# Shaping a nanobody against pancreas/duodenum homeobox protein 1

How can a binder cover a patch of helices and loops where oily side chains lie among charges and backbone groups? Burying nonpolar surface is favorable, but polar groups stripped of water need new partners. Here the patch belongs to a Thermodesulfobacteriota protein annotated as pancreas/duodenum homeobox protein 1, and the binder is a nanobody.

Target sequence, possibly a single domain: MDENWVKSLLPKERVNEFFEAFYFGEEPAYYLELGLREWKPEEGKIVLELRLSARPGKCLVCNLTSGLPPVLKKHPILNLKGIVEDVMKKLGNEYKLESWDLGWTEQLNHDLHVIPLIINVSKI

Starting nanobody: QVQLVESGGALVQPGGSLRLSCAASGFTSGYSITRWYRQAPGKEREWVATIFSEGGATAYEDSVKGRFTISRDDARNTVYLQMNSLKPEDTAVYYCAKQIIDEDRDKVYNSWGQGTQVTVSS

Backbone model:
Amino acid sequence: MDENWVKSLLPKERVNEFFEAFYFGEEPAYYLELGLREWKPEEGKIVLELRLSARPGKCLVCNLTSGLPPVLKKHPILNLKGIVEDVMKKLGNEYKLESWDLGWTEQLNHDLHVIPLIINVSKI
Amino acid sequence: QVQLVESGGALVQPGGSLRLSCAASGFTSGYSITRWYRQAPGKEREWVATIFSEGGATAYEDSVKGRFTISRDDARNTVYLQMNSLKPEDTAVYYCAKQIIDEDRDKVYNSWGQGTQVTVSS
């Protein structure tokens, strides 16, 4: 699966709109990108990652990244539901969406946190 | 539409305590994020504290950590800011701001309160 295609599902323009709305026009402490962790639809599972990387001198923990999953799942501007729909279109009509959710924030290091986007599928 | 009313601002002595309330009315259904800000005369508005409605995660600006505590009472649709060990530099108008995510209508509602004055002076 092409990492660049996955990244394109969350364009920088949409991320900027989300930041403007969520942070009331203030610059957030991190960059946000979508990445690929696992692509195994034949085993029923696709996992993408929301990757939060700290801006210089900023603190991810201080900016409540651990509290973000319920917010990000539901936020209409970020539109994770639409991203999941685009993944299903890429898979084609032979797969059915069973469920999707965000996992809890994983703190990989001081400057990088990830939130898994878990997509469960089945073959028709 | 969400309406917010702050209350509890007063004149207190240094070292004193004060509890601010942010009561929400109108549309309050959905996931919410509540933030406290403050603005002293001649200064830019600054963030003070944040609480999420689910999971209970909180964060504080460095100068208030250990002295201020943000909390919520869902039955009253109210968020509190408990302020202890108050200092003259805490003097400001305190504002609450609330974001509500209405997943059913695919909308975000933002609202600000009118503010409540806190004065810390001997």
């Amino acid at each position: 699966m092409d990492e660049n295609w996955v990244k394109s599902l969350l364009p920088k323009e949409r991320v900027n709109e989300f930041f403007e709305a969520f942070y009331f026009g203030e610059e957030p402490a991190y960059y946000l990108e979508l990445g690929l962790r696992e692509w195994k639809p034949e085993e029923g599972k696709i996992v993408l990652e929301l990757r939060l990387s700290a801006r210089p001198g900023k603190c991810l923990v201080c900016n409540l990244t651990s509290g973000l999953p319920p917010v990000l799942k539901k936020h209409p501007i970020l539109n994770l539901k639409g991203i999941v729909e685009d993944v299903m279109k890429k898979l084609g009509n032979e797969y059915k969406l069973e469920s999707w959710d965000l996992g809890w924030t994983e703190q990989l290091n001081h400057d990088l946190h990830v939130i898994p986007l878990i997509i469960n599928v089945s073959k028709i | 539409q969400v309406q917010l009313v702050e209350s509890g601002g007063a004149l207190v002595q240094p070292g004193g305590s004060l509890r601010l309330s942010c009561a929400a009315s109108g549309f309050t259904s959905g996931y919410s994020i509540t933030r406290w800000y403050r603005q002293a005369p001649g200064k830019e508005r600054e963030w003070v504290a944040t609480i999420f409605s689910e999971g209970g995660a909180t964060a504080y600006e460095d100068s208030v950590k250990g002295r201020f505590t943000i909390s919520r009472d869902d039955a009253r649709n109210t968020v509190y800011l408990q302020m202890n060990s108050l200092k003259p530099e805490d003097t400001a108008v305190y504002y609450c701001a609330k974001q509500i995510i209405d997943e059913d209508r695919d909308k975000v509602y933002n609202s600000w309160g009118q503010g409540t004055q806190v004065t810390v002076s001997s």

Every structure and outcome here comes from computation, not measurement. Numbering is sequential along each chain rather than by antibody convention, and CDR1–3 are the nanobody's binding loops. Residues are the nanobody's unless marked as the target's.

## Trial 1: A57E/Q99N/K107Y/V108Y

The starting design has no reliable placement on the target, so its contacts are unknown. What follows from A57E in CDR2 with Q99N/K107Y/V108Y in CDR3?

Result: The variant ranks better and becomes the current lead. E57 hydrogen-bonds to target S66 and the backbone of target G67, while N99 rests against target F22 and F24. Y108 meets target A21, H75, P76 and I77, and Y107 grazes that proline. The added packing may help, but this trial isolates no mutation.

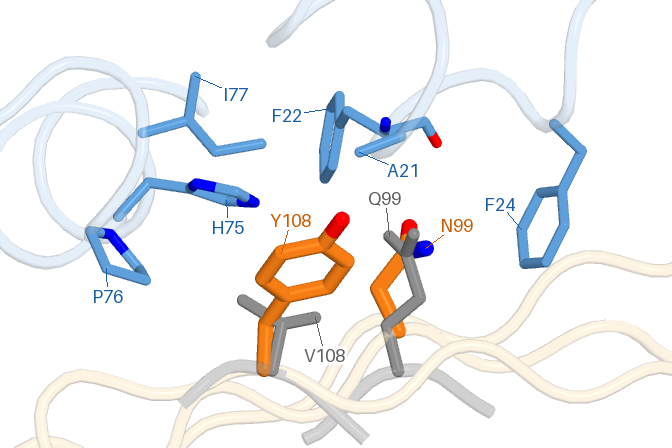
Q99N/V108Y near target F22, F24 and H75, with old side chains gray, new ones orange and target residues blue. Each close-up shows one of several predicted models, with close polar atoms joined by dashes; a bond that most other predictions lack is treated as absent in the text.

## Trial 2: Y31W

Y31 in CDR1 lies against target P70, V71 and K74. How does tryptophan compare?

Result: Predicted binding is weaker. W31 keeps only target V71, suggesting that the larger ring fits this helix less well. Elsewhere, R35 loses its packing with target F22, and N99 gains a hydrogen bond to the backbone of target A21.

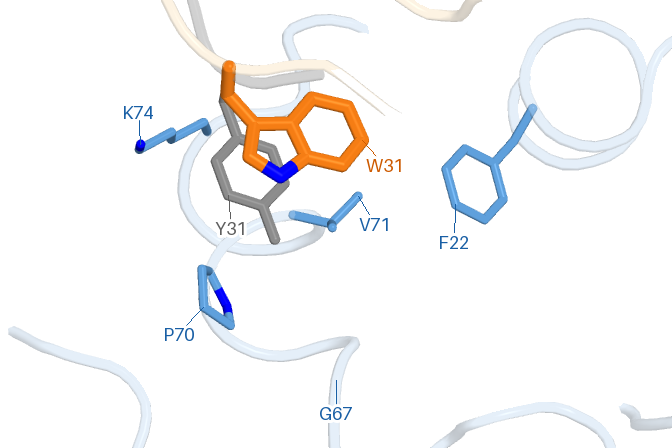
Y31W beside target P70, V71 and K74.

## Trial 3: T34D/F52L/N99P/E103L

T34 in CDR1 has no lasting contact, while F52 in CDR2 covers target L64, G67 and V71. In CDR3, N99 meets target F22 and F24, and E103 forms a salt bridge with target K74. What happens when all four change?

Result: The design ranks far worse and has no dependable pose. Losing the ring or salt bridge could contribute, as could backbone strain from proline.

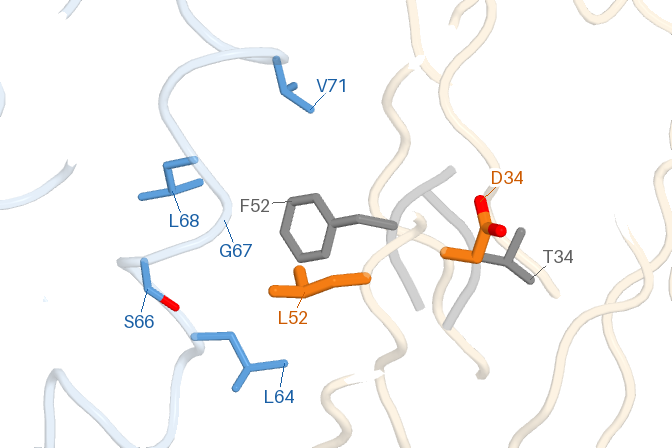
F52L/T34D with target L64, G67 and V71.

## Trial 4: R35I

R35 in CDR1 touches target F22 and Y23, hydrogen-bonding to the former's backbone. What does isoleucine do here?

Result: It is predicted to weaken binding greatly, leaving the placement uncertain. A short, nonpolar side chain cannot supply arginine's hydrogen bond, a likely cause.

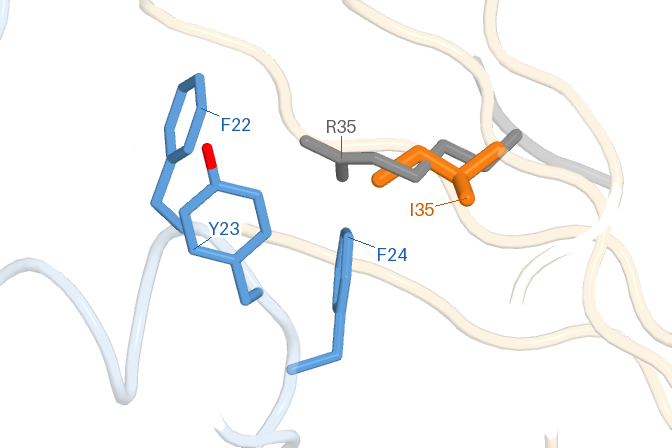
R35I near target F22, Y23 and F24.

## Trial 5: Y108V

Y108 spans target A21, H75, P76 and I77. What if the original valine returns?

Result: The variant ranks far worse, with no convincing pose. This reversal isolates Y108 as important to the current lead, probably because its ring covers surface that valine cannot reach.

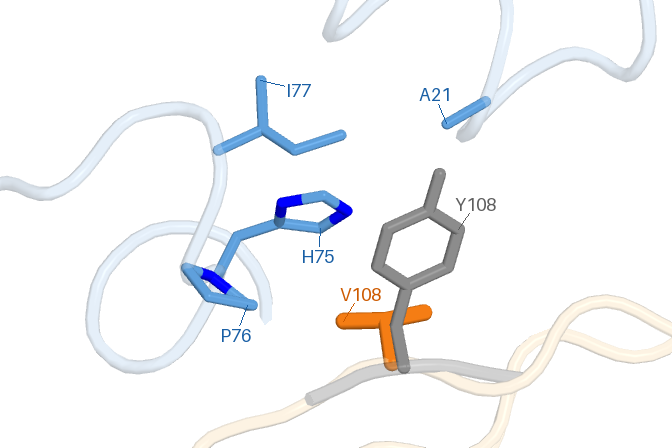
Y108V with target A21, H75, P76 and I77.

## Trial 6: E57G/N99Q/Y107K/Y108I

E57 bonds to target S66 and G67, and N99 meets target F22 and F24. Y107 skims target P76, while Y108 covers target A21 and H75–I77. How does replacing them together fare?

Result: It ranks worse. G57 only brushes target L64, and K107 skims target P76. Q99 touches target F22 and hydrogen-bonds to the backbone of target A21, which N110 no longer does. I108 keeps target H75–I77 but misses target A21. R35 and T50 also lose packing, so the cost may be widely shared.

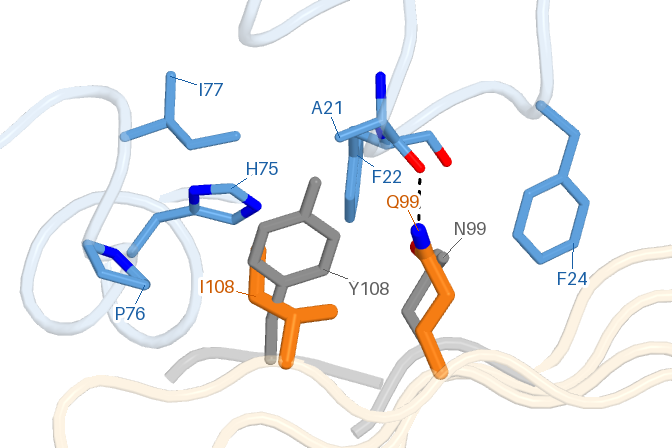
Y108I/N99Q near target A21, F22 and H75.

## Trial 7: E57P

E57 hydrogen-bonds to target S66 and the backbone of target G67. What is the effect of proline?

Result: Predicted binding is stronger, and P57 joins the current lead. It gives up the hydrogen bonds and settles against target L64 and G67, while F52 takes over from R35 in packing against target F22. A compact nonpolar ring plausibly suits the target's leucine and may also steady CDR2.

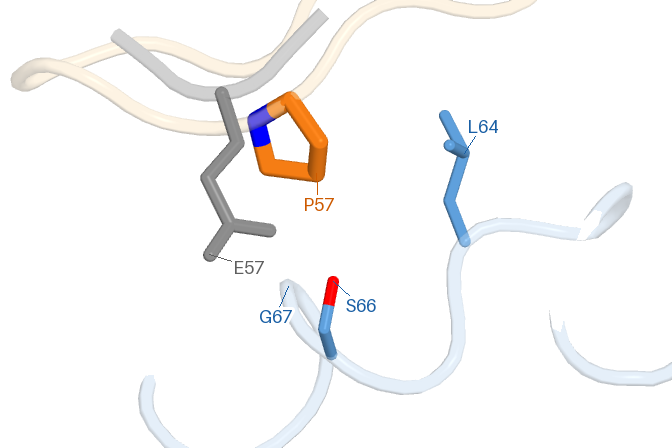
E57P beside target L64, S66 and G67.

## Trial 8: R35L/A97L/I101F/Y108A

R35 bonds to the backbone of target F22 and, like A97 in CDR3, touches target F24. I101, also in CDR3, meets target V71, K74 and H75, while Y108 covers target A21 and H75–I77. What comes of redistributing their bulk?

Result: The design ranks far worse and cannot be placed reliably. Earlier single mutations make the loss of R35 and Y108 likely causes, leaving the effects of L97 and F101 unknown.

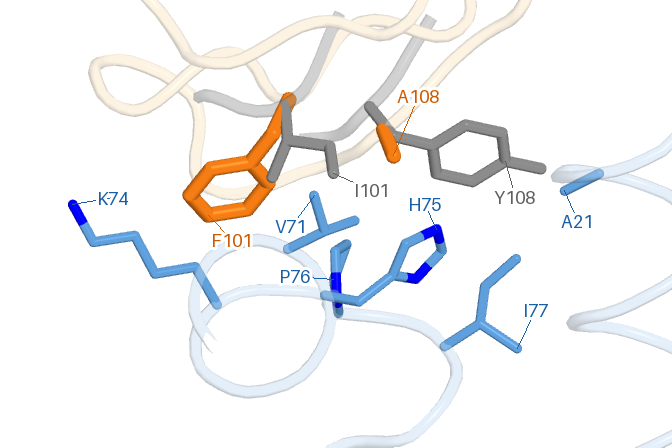
I101F/Y108A with target V71, K74, H75 and P76.

## Trial 9: Y31N

Y31 now rests on target P70 and V71. How does a small amide perform instead?

Result: Predicted binding is much weaker. N31 only grazes target P70, V71 and K74, and both F52 and I101 lose packing. Alongside Y31W, this suggests that tyrosine's particular size and shape suit the helix.

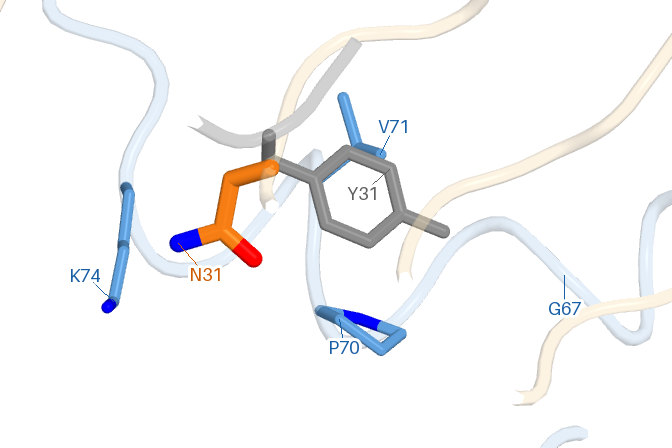
Y31N near target P70, V71 and K74.

## Trial 10: P57V/N99D/I101D/D106S

P57 touches target L64 and G67, and N99 now bonds to the backbone of target F22 while touching target F24. I101 meets target V71, K74 and H75, and D106 in CDR3 brushes target P76. How does this combination rank?

Result: Far worse, with no trustworthy pose. Burying aspartates against largely nonpolar surface is probably costly, though the mutations' effects cannot be separated.

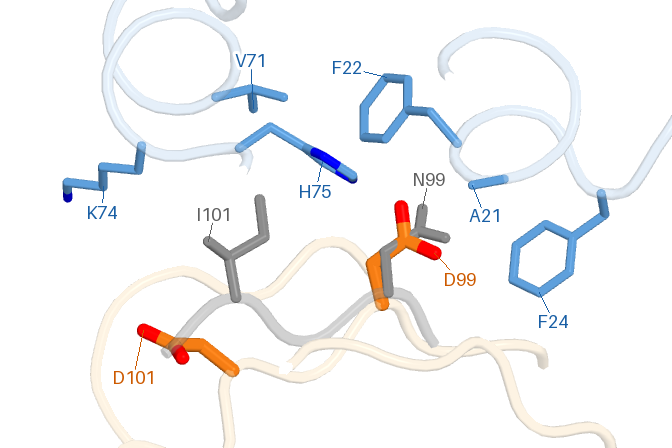
N99D/I101D laid onto the earlier design's pose, near target F22, F24, V71 and K74.

## Trial 11: F52L

F52 contacts target F22, L64, G67 and V71. What changes with leucine alone?

Result: The mutation is predicted to weaken binding. L52 retains only target L64 and G67. P57 and Y108 lose contacts too, although R35 gains target Y23. The broader aromatic ring seems to bridge this surface better.

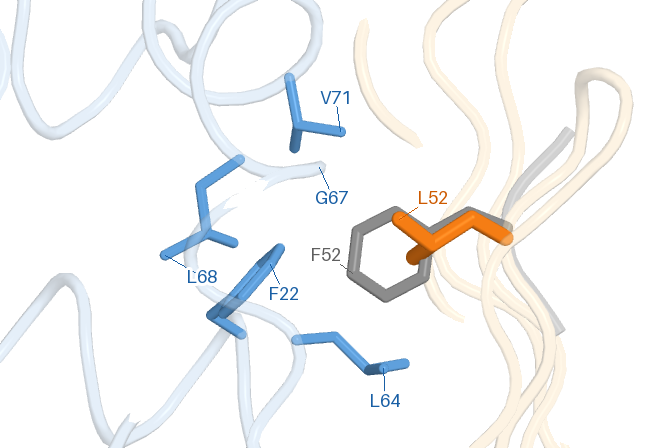
F52L among target F22, L64, G67 and V71.

## Trial 12: R35I

In the current lead, R35 bonds to the backbone of target F22 and leans on target F24. How does isoleucine fare with P57 present?

Result: It again ranks far worse, without a settled pose. The repeat supports a role for arginine's reach and hydrogen bonding.

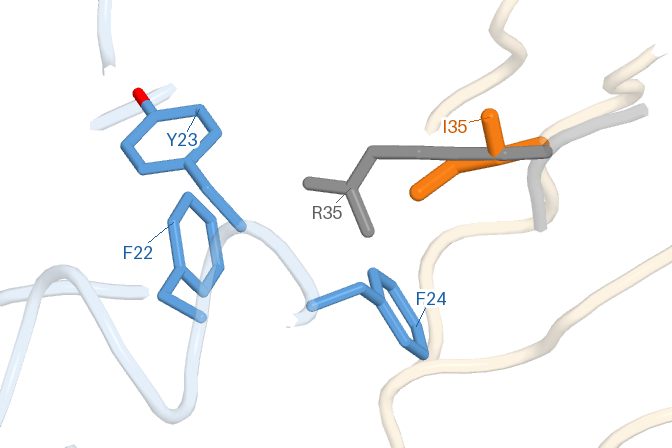
R35I beside target F22, Y23 and F24.

## Trial 13: A59W/N99H/Y108S/N110L

A59 in CDR2 touches target L64. In CDR3, N99 and N110 flank target F24 and bond to the target backbone at F22 and A21, respectively. Y108 covers target A21 and H75–I77. What do these replacements bring?

Result: Predicted binding is far weaker, and no clear placement emerges. Losing Y108's ring is a likely contributor, perhaps compounded by lost hydrogen bonds or crowding from W59.

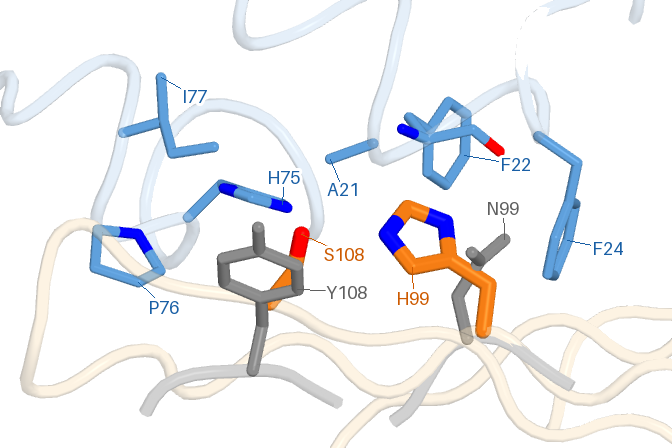
Y108S/N99H near target A21, F22, F24 and H75.

## Trial 14: I101V

I101 sits against target V71, K74 and H75. What does trimming one carbon do?

Result: The variant ranks worse. V101 keeps target V71 and K74 but loses target H75, probably through shorter reach. F52 also loses target F22 and Y108 loses target I77, while R35 gains target Y23.

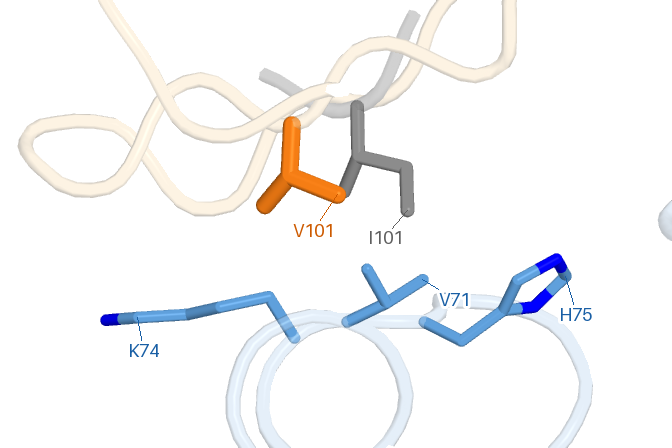
I101V with target V71, K74 and H75.

## Trial 15: E54R

E54 in CDR2 makes no persistent contact with the target. What happens when its charge is reversed?

Result: The mutation is predicted to strengthen binding and enters the current lead. R54 has no lasting partner either, so contacts do not explain the gain. Longer-range electrostatics is one possibility.

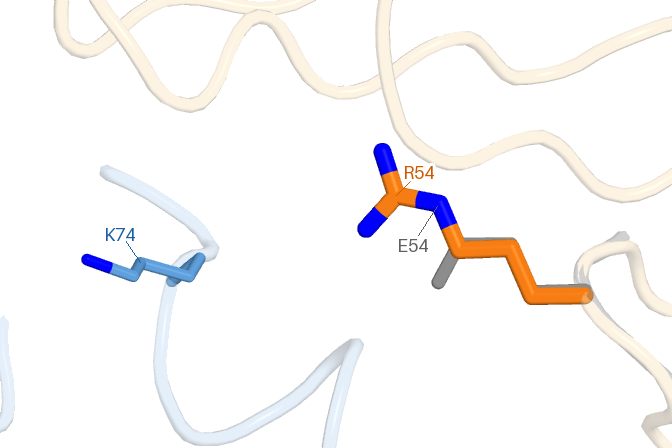
E54R shown with target K74.

## Trial 16: I101Q

I101 still meets target V71, K74 and H75. How does the longer, polar glutamine compare?

Result: It ranks far worse. Q101 retains only target K74, and E103 and Y108 lose packing, although framework R45 gains a hydrogen bond to the backbone of target F24. Together with I101V, this suggests that both nonpolar character and fit matter here.

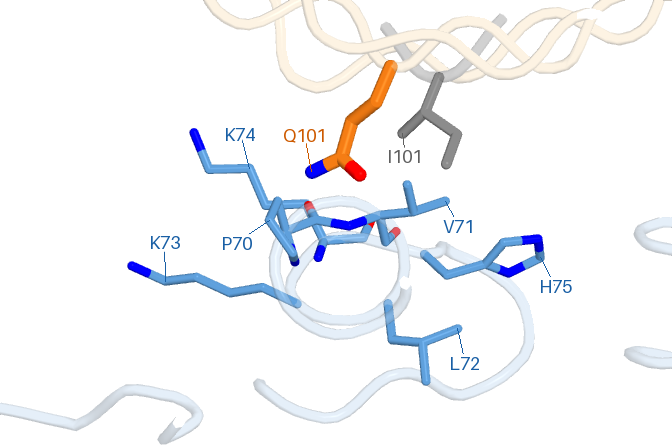
I101Q near target V71, K74 and H75.

## The resulting design: E54R/A57P/Q99N/K107Y/V108Y

The best design comes from trial 15. It ranks far better than the start, and its interface is predicted with moderate confidence.

Final sequence: QVQLVESGGALVQPGGSLRLSCAASGFTSGYSITRWYRQAPGKEREWVATIFSRGGPTAYEDSVKGRFTISRDDARNTVYLQMNSLKPEDTAVYYCAKNIIDEDRDYYYNSWGQGTQVTVSS

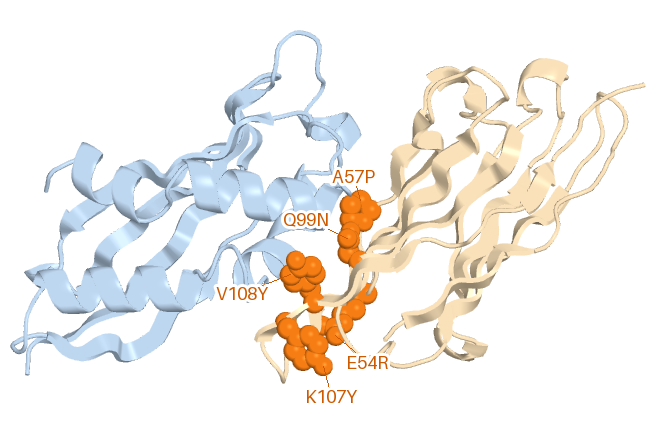
The whole final complex, with the target pale blue, the nanobody pale orange and side chains that differ from the start as orange spheres.

## What this target wants

The predictions favor closely fitted nonpolar packing: tyrosine at 31 against target P70 and V71, phenylalanine at 52 across target L64, G67 and V71, isoleucine at 101 against target V71, K74 and H75, and tyrosine at 108 over target A21 and H75–I77. They prefer proline to glutamate at 57 and, for unclear reasons, arginine to glutamate at 54.

They also favor arginine at 35, donating a hydrogen bond to the backbone of target F22. N110 bonds to the backbone of target A21 and joins A97, N99 and framework W112 around target F24, though none of these four is tested alone.

The predictions argue against shrinking positions 31, 52, 101 or 108, placing tryptophan at 31, making 101 polar, or exchanging R35 for a short hydrophobic side chain.